# A minibinder against prophage PssSM-02

Our target is a protein, or possibly one domain of it, from the Pseudomonas prophage PssSM-02. The site combines a helical surface, an exposed β-strand edge and the target's N-terminal tail. Our 71-residue binder meets it with two helices and a strand of its own.

Target sequence: MKATDASDFIQSLNAGVFAQQLGKALSDVAAGCVEFGKQGQVTVTFKLKQIAQSHQVNVTHTLDYVEPTKRGKRREDTTLDTPLYVTQDGLKLFLDNPTGQLFRKDETPVHART

Starting binder: SEEERREFLAAVARQLAEGLARRRFTDVIREVVRFLDDPERFPFNRDVEVDGDGATVKLTITIRPKKRRDS

Backbone model:
């Protein structure tokens, strides 16, 4: 099995909303770091849970960040869920090949779209 | 069984962690944040860490002040 493509994975989460939130968090933290000379941090946690004994997993993704501000720092967090398929090419939002290979051959078949 | 399920999820998490660790930080979010492409262009340092534990993968990005004006 191949490692998951990081760019595709991040952009697949919550229909791209997560990627936008991550980008904003990084921008805000970096801007605060530059303006106030203080360290900031962005943390993303991905928790995997199998969906009903299928080849799908639910990815719970938590975005936490600590943004430097004039008065000190600001902390924010959000948590969202995104179901993905487990494939030989890693975690995918859709199956690229309807007859493509699955992570486990003896699991419930995936509905193919073509 | 529950042990088989835990091993399955841990394997998936390891593949995700490997994918995140292999990509440069800017490749992950290049469409939304360009100022991280070249650390020499920006007046801050960044460190990226990827940590996996069972079915959990944690990505930590630390942005620290640069001491360029102190050189």
């Amino acid at each position: 099995m191949k490692a998951t493509d990081a760019s595709d994975f991040i952009q697949s989460l919550n229909a791209g909303v997560f990627a936008q939130q991550l980008g904003k968090a990084l921008s805000d933290v970096a801007a605060g770091c530059v303006e106030f000379g203080k360290q900031g941090q962005v943390t993303v946690t991905f928790k995997l849970k199998q969906i009903a004994q299928s080849h799908q997993v639910n990815v719970t993704h938590t975005l936490d960040y600590v943004e430097p501000t004039k008065r000190g720092k600001r902390r924010e967090d959000t948590t969202l869920d995104t179901p993905l398929y487990v494939t030989q090419d890693g975690l995918k939002l859709f199956l690229d090949n309807p007859t493509g290979q699955l992570f486990r051959k003896d699991e419930t078949p995936v509905h193919a779209r073509t | 069984s529950e042990e088989e399920r835990r091993e399955f999820l841990a394997a998936v998490a390891r593949q995700l962690a490997e994918g995140l660790a292999r990509r440069r930080f800017t490749d992950v979010i290049r469409e939304v944040v360009r100022f991280l492409d070249d650390p020499e262009r920006f007046p801050f340092n960044r460190d990226v860490e990827v940590d996996g534990d069972g079915a959990t993968v944690k990505l930590t990005i630390t942005i620290r002040p640069k001491k360029r004006r102190d050189s």

Every structure and effect we discuss comes from computational modelling, and none has been confirmed by experiment. Each variant is built on the running best and compared with it, and all mutations are in the binder.

## R64T

We begin on the binder's second strand, where R64 lies against target Q39. The call for R64T is improved predicted binding over the starting design, so it becomes the running best.

Threonine only grazes target C33 and Q39, and the contacts do not explain the gain. Its preference for β-strands may help.

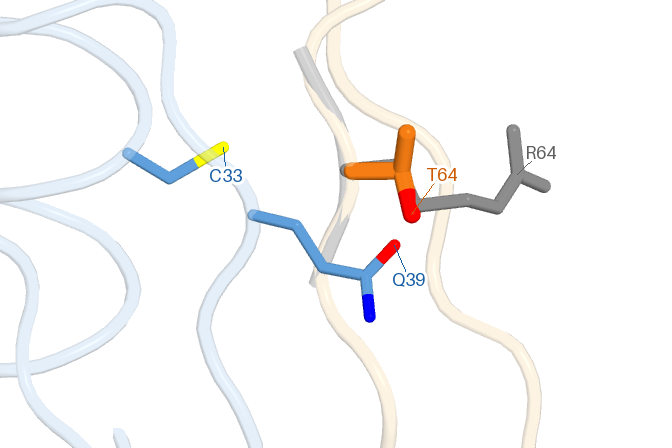
R64T near target C33 and Q39, with the old side chain gray, the new one orange and target residues blue. The close-ups each come from a single predicted structure, whose polar contacts are dashed; some don't hold up in repeat predictions, and the text doesn't count them.

## Q15N/L36R/P65K

Q15, in the first helix, touches target M1, K2 and A3 and makes a backbone hydrogen bond with T4. Loop residue L36 has no steady partner, while P65 ends the second strand against target C33, G37, K38 and Q39. Introducing Q15N/L36R/P65K raises predicted affinity, and we keep all three.

N15 hydrogen-bonds to the backbone of target K2 and T4, and to the T4 side chain. R36 finds no partner, and K65 retains only G37. The short amide plausibly anchors the tail, though we cannot separate the three mutations.

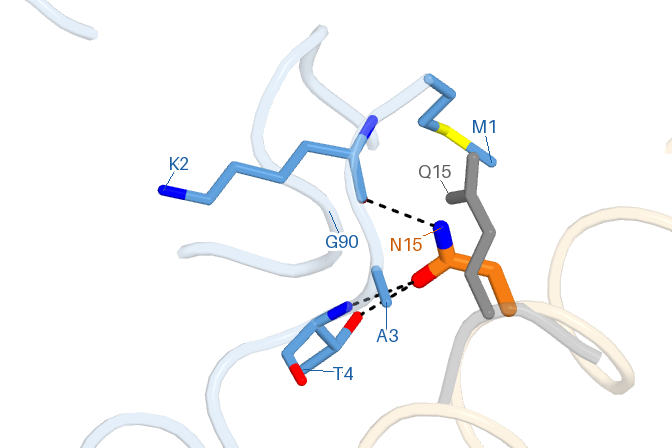
Q15N with target M1, K2, A3, T4 and G90.

## K58D

K58, on the second strand, rests on target T43. The effect of K58D is that predicted binding gets much weaker, so lysine stays.

Aspartate hydrogen-bonds to target T45 instead. It is short and a poor strand former, and a new hydrogen bond apparently cannot make up for losing lysine's long chain or positive charge.

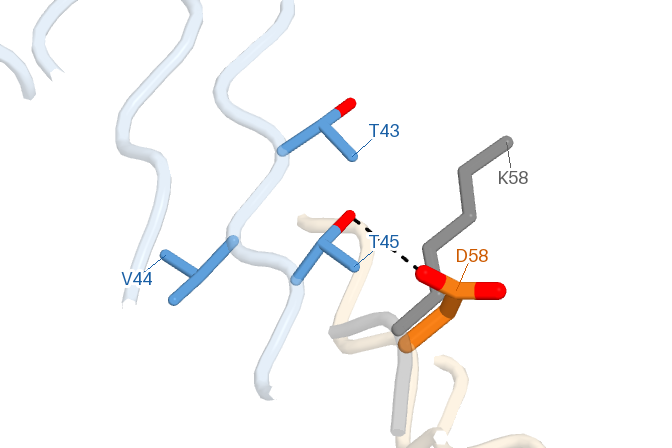
K58D beside target T43, V44 and T45.

## R22I

R22 sits late in the first helix, just brushing target A3. Relative to the running best, R22I makes a poorer predicted binder, and we drop it.

Isoleucine has no steady target contact, and binder T62 loses its hydrogen bond to target Q41. So little changes locally that the cause is unclear; this exposed position may prefer a polar residue.

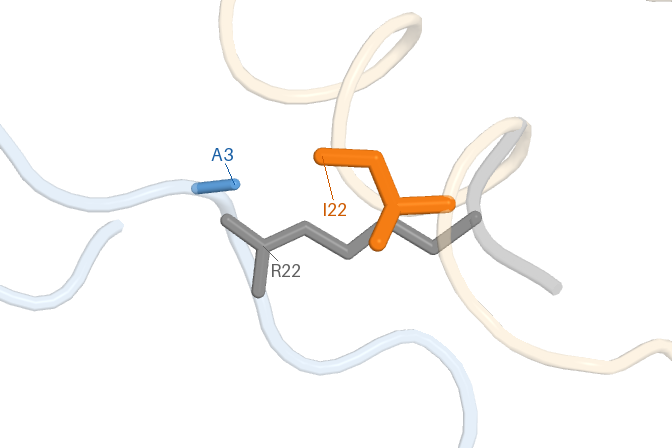
R22I near target A3.

## V57I

On the binder's second strand, V57 meets target F46 through both packing and a backbone hydrogen bond. Introducing V57I decreases modelled affinity, so we keep valine.

The hydrogen bond survives, but the packing disappears and contacts shift around target A30 and V34. Perhaps even one extra carbon disturbs the fit.

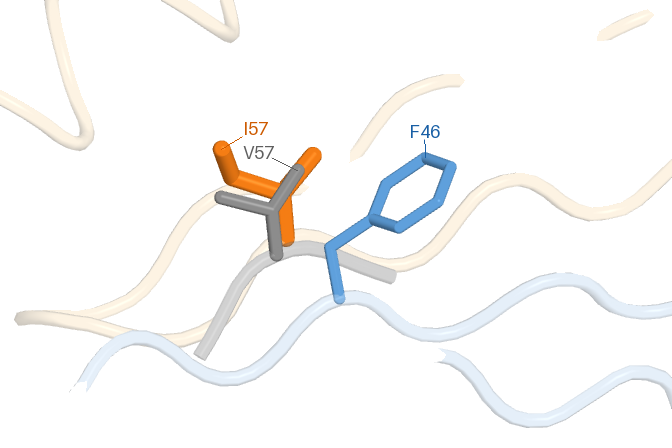
V57I beside target F46.

## F35S

F35, in a binder loop, covers S27, A30 and A31 on a target helix. For F35S, predicted binding is essentially unchanged, and the running best stands.

Serine loses those contacts, while binder V32 picks up target L26. The ring seems dispensable, reminding us that a visible contact need not contribute much.

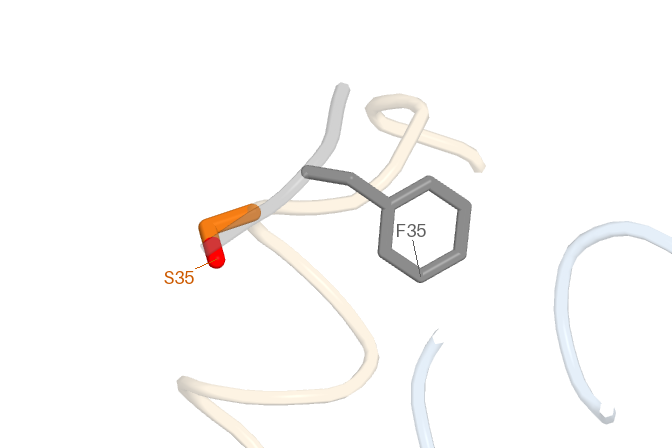
F35S, with the old binder overlaid on the new pose and no target residue near enough to draw.

## L20F/V28A/L59Q

L20, in the first helix, touches target F46, and V28, in the second, touches A6 and S7. L59 pairs its backbone with target V44. Introducing L20F/V28A/L59Q sharply lowers predicted affinity, and the set is discarded.

F20 adds target A6 and F9, A28 loses S7, and Q59 keeps the backbone bond. A polar amide near the target's nonpolar strand face could be costly, but no mutation is isolated here.

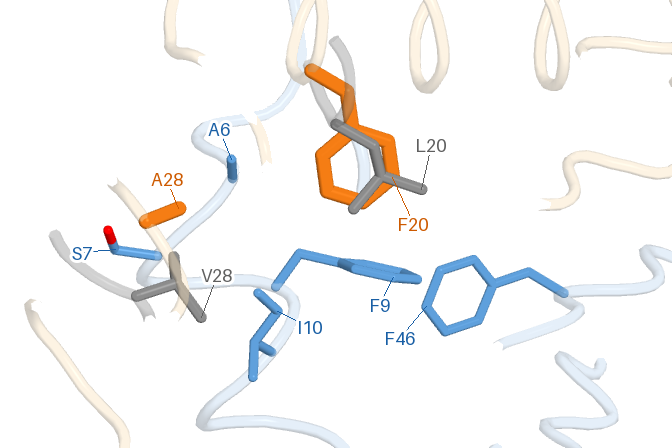
L20F and V28A with target A6, S7, F9, I10 and F46.

## L9K

L9, in the first helix, lies across target L48, K49 and Q50. With L9K, binding is expected to get weaker, so leucine remains.

Lysine makes only glancing contact with those residues. We probably lose nonpolar packing, and positive charge near target K49 may add to the cost.

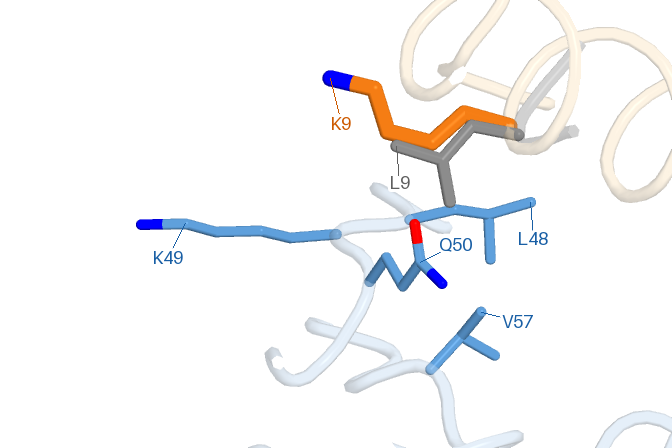
L9K with target L48, K49, Q50 and V57.

## R5H/L16Q/T62Y

In the first helix, R5 touches target Q50, and L16 nestles among T4, F9, F46 and L91. On the strand, T62 touches target Q39 and hydrogen-bonds to Q41. Against the running best, R5H/L16Q/T62Y gives a far poorer predicted binder, and we leave it behind.

Q16 abandons the hydrophobic cluster to hydrogen-bond with target T4. H5 hardly reaches Q50, and Y62 loses the bond to Q41. Vacating the cluster is a plausible cause, although the other mutations may contribute.

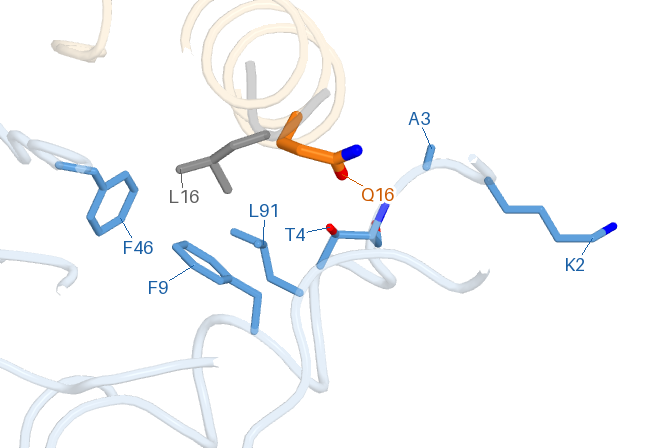
L16Q with target K2, A3, T4, F9, F46 and L91.

## A13G/N15Y/L16I

All three sit in the first helix: A13 skims target L48, N15 holds the tail, and L16 fills the hydrophobic cluster. Introducing A13G/N15Y/L16I greatly decreases computed affinity, so none is kept.

Y15 touches only target M1, without the hydrogen bonds. I16 trades target T4 and F46 for L48, and G13 still skims L48. Glycine also tends to destabilize helices, so each mutation could share the blame.

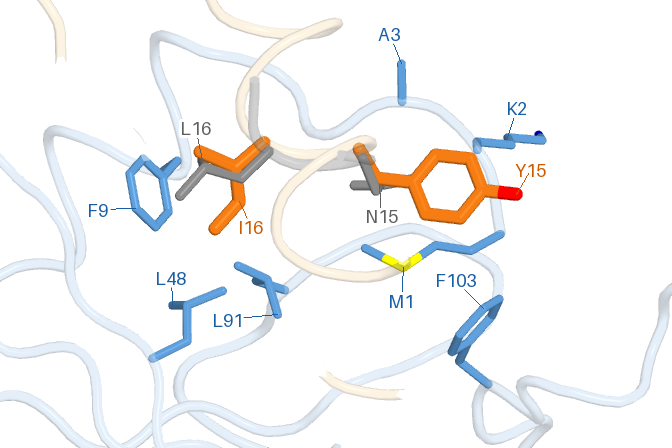
N15Y and L16I among target residues including M1, F9, L48 and L91.

## L20F/F44V/A55E

We return to L20, against target F46. F44, on the first strand, has no steady contact, and loop residue A55 makes a backbone hydrogen bond with target L48. The call for L20F/F44V/A55E is improved predicted binding, giving a new running best.

F20 spans target A6, F9, I10 and F46, V44 reaches A30, and E55 preserves the backbone bond. The ring may fill the hydrophobic patch better, though it cannot take sole credit. Its earlier failure probably reflects V28A, L59Q or that particular combination.

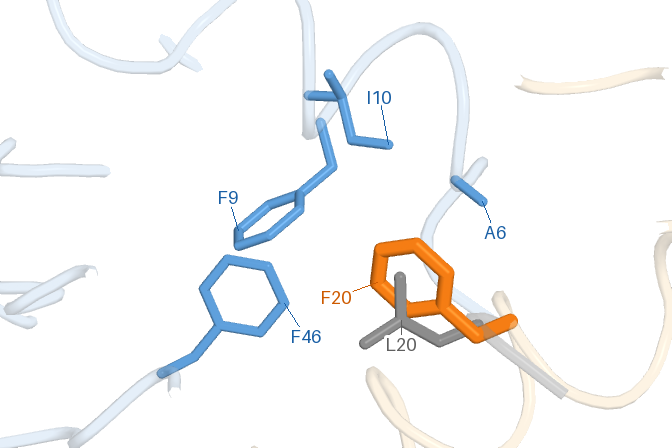
L20F with target A6, F9, I10 and F46.

## V12T

V12, in the first helix, contacts target L48, V86 and L91. Introducing V12T leaves predicted affinity about where it is, and we stay with valine.

Threonine retains L48 and L91 but loses V86. Its similar branched shape probably explains the tolerance.

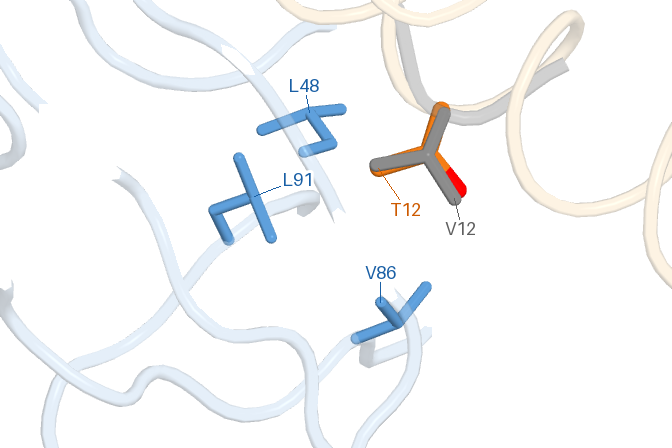
V12T with target L48, V86 and L91.

## L9H/N15W/E31S

L9 lies on target L48, K49 and Q50, and N15 grips the tail. E31, in the second helix, touches and hydrogen-bonds to target S7. With L9H/N15W/E31S, binding is predicted to get far weaker, so the running best holds.

H9 gains a hydrogen bond to the target Q50 backbone but loses L48. W15 contacts target M1, V86 and G90 without bonding to the tail, and S31 keeps the S7 bond. Both variants with an aromatic at 15 fare badly, suggesting that the tail bonds matter, though neither tests this alone.

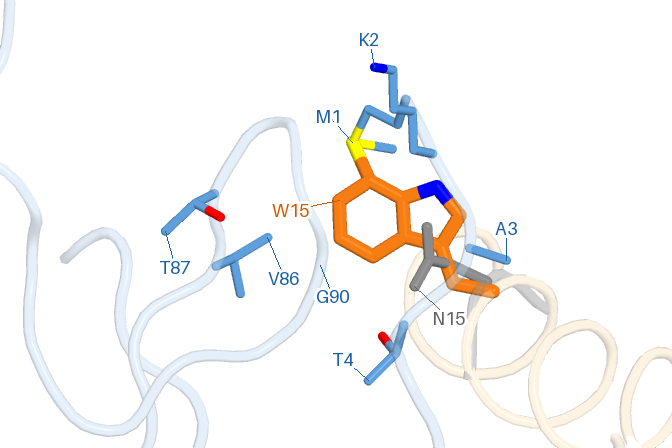
N15W with the target's M1–T4 tail, V86, T87 and G90.

## F42Y/V57A/K58H

Loop residue F42 covers target S27, A30 and A31, while binder V57 and K58 meet target F46 and T43. Relative to the running best, F42Y/V57A/K58H makes a much poorer predicted binder and is set aside.

Y42 keeps only target A30, A57 scarcely reaches F46, and H58 moves to T45. We cannot apportion the loss, but it echoes the earlier single mutations at 57 and 58.

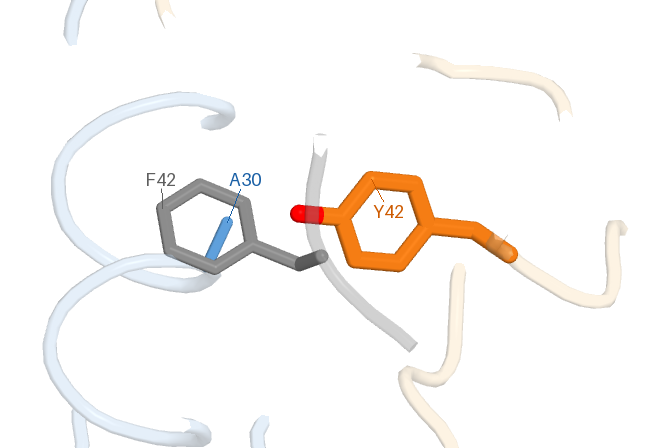
F42Y near target A30, with the old binder overlaid on the new pose.

## V28N/P43I/I63N

V28 touches target A6 and S7, and loop residue P43 touches V34. On the strand, I63 contacts target V29, A30 and C33 and pairs with the G40 backbone. Introducing V28N/P43I/I63N decreases modelled affinity, so we discard it.

N28 hydrogen-bonds to target S7 but loses A6, I43 has no steady partner, and N63 loses V29. Reduced nonpolar packing across these positions is a reasonable explanation.

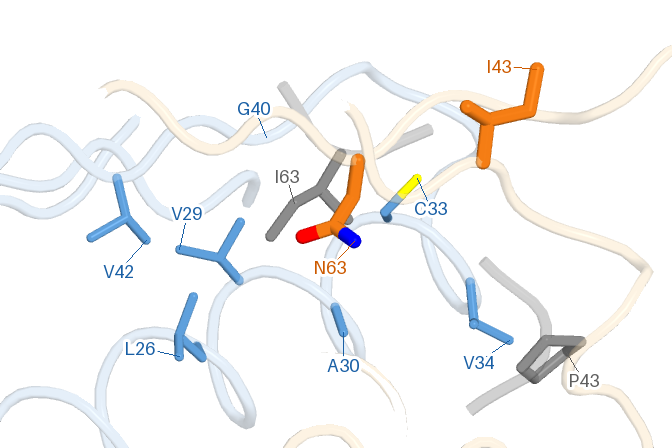
I63N and P43I with target residues including V29, A30, C33, V34 and G40.

## V32M

V32, in the second helix, sits among target S7, I10, Q11 and A19. For V32M, predicted binding is weakened, and valine stays.

Methionine reaches target L22 but leaves S7, and binder F25 loses target L26. The longer chain may nudge the helix out of place.

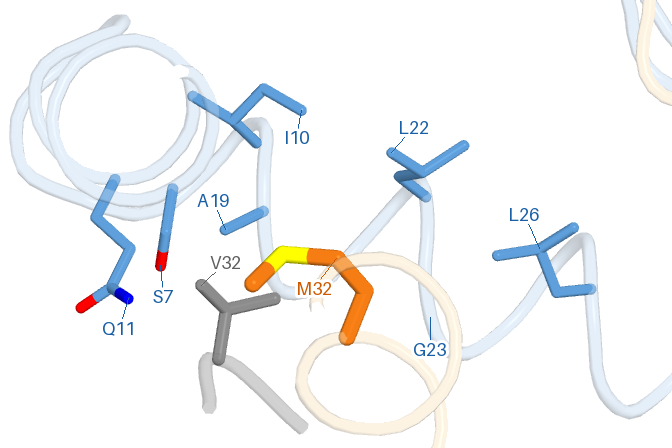
V32M with target residues including S7, I10, Q11, A19 and L22, the old binder overlaid on the new pose.

## The final design

Our best design carries Q15N/L20F/L36R/F44V/A55E/R64T/P65K. It is predicted to bind far better than the start, with a confidently modelled interface.

Final binder: SEEERREFLAAVARNLAEGFARRRFTDVIREVVRFRDDPERFPVNRDVEVDGDGETVKLTITITKKKRRDS

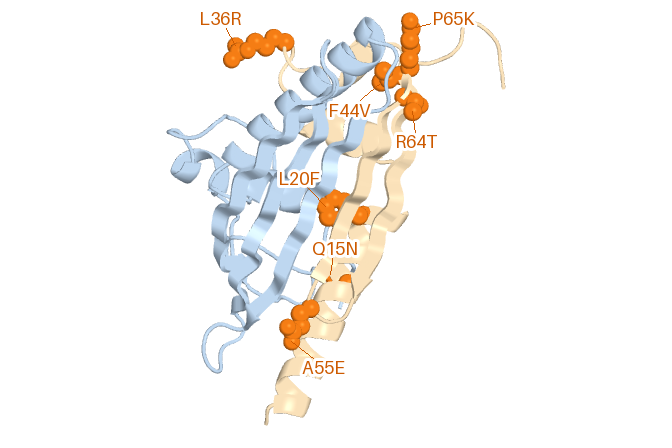
The final complex, with the target pale blue, the binder pale orange and side chains that differ from the start as orange spheres.

## What this target wants

The predictions favor a hydrophobic first helix, with binder L9, V12, L16 and F20 covering the patch around target F9, F46, L48 and L91. Position 12 also tolerates threonine. Beside them, a short amide at 15 hydrogen-bonds to the target's tail. These preferences at 15, 16 and 20 rest on combined mutations.

They also favor backbone pairing from binder 55, 57, 59, 61 and 63 to target L48, F46, V44, V42 and G40. That stretch does best with valine at 57, lysine at 58, threonine at 64 and probably nonpolar residues at 59 and 63. The second helix prefers compact valine at 32, while the ring at 35 appears optional.

In these models, avoid lysine at 9, isoleucine at 22, aspartate at 58 and extra bulk at 32 or 57. Be wary of aromatics at 15, and of trading hydrophobic packing for a new hydrogen bond.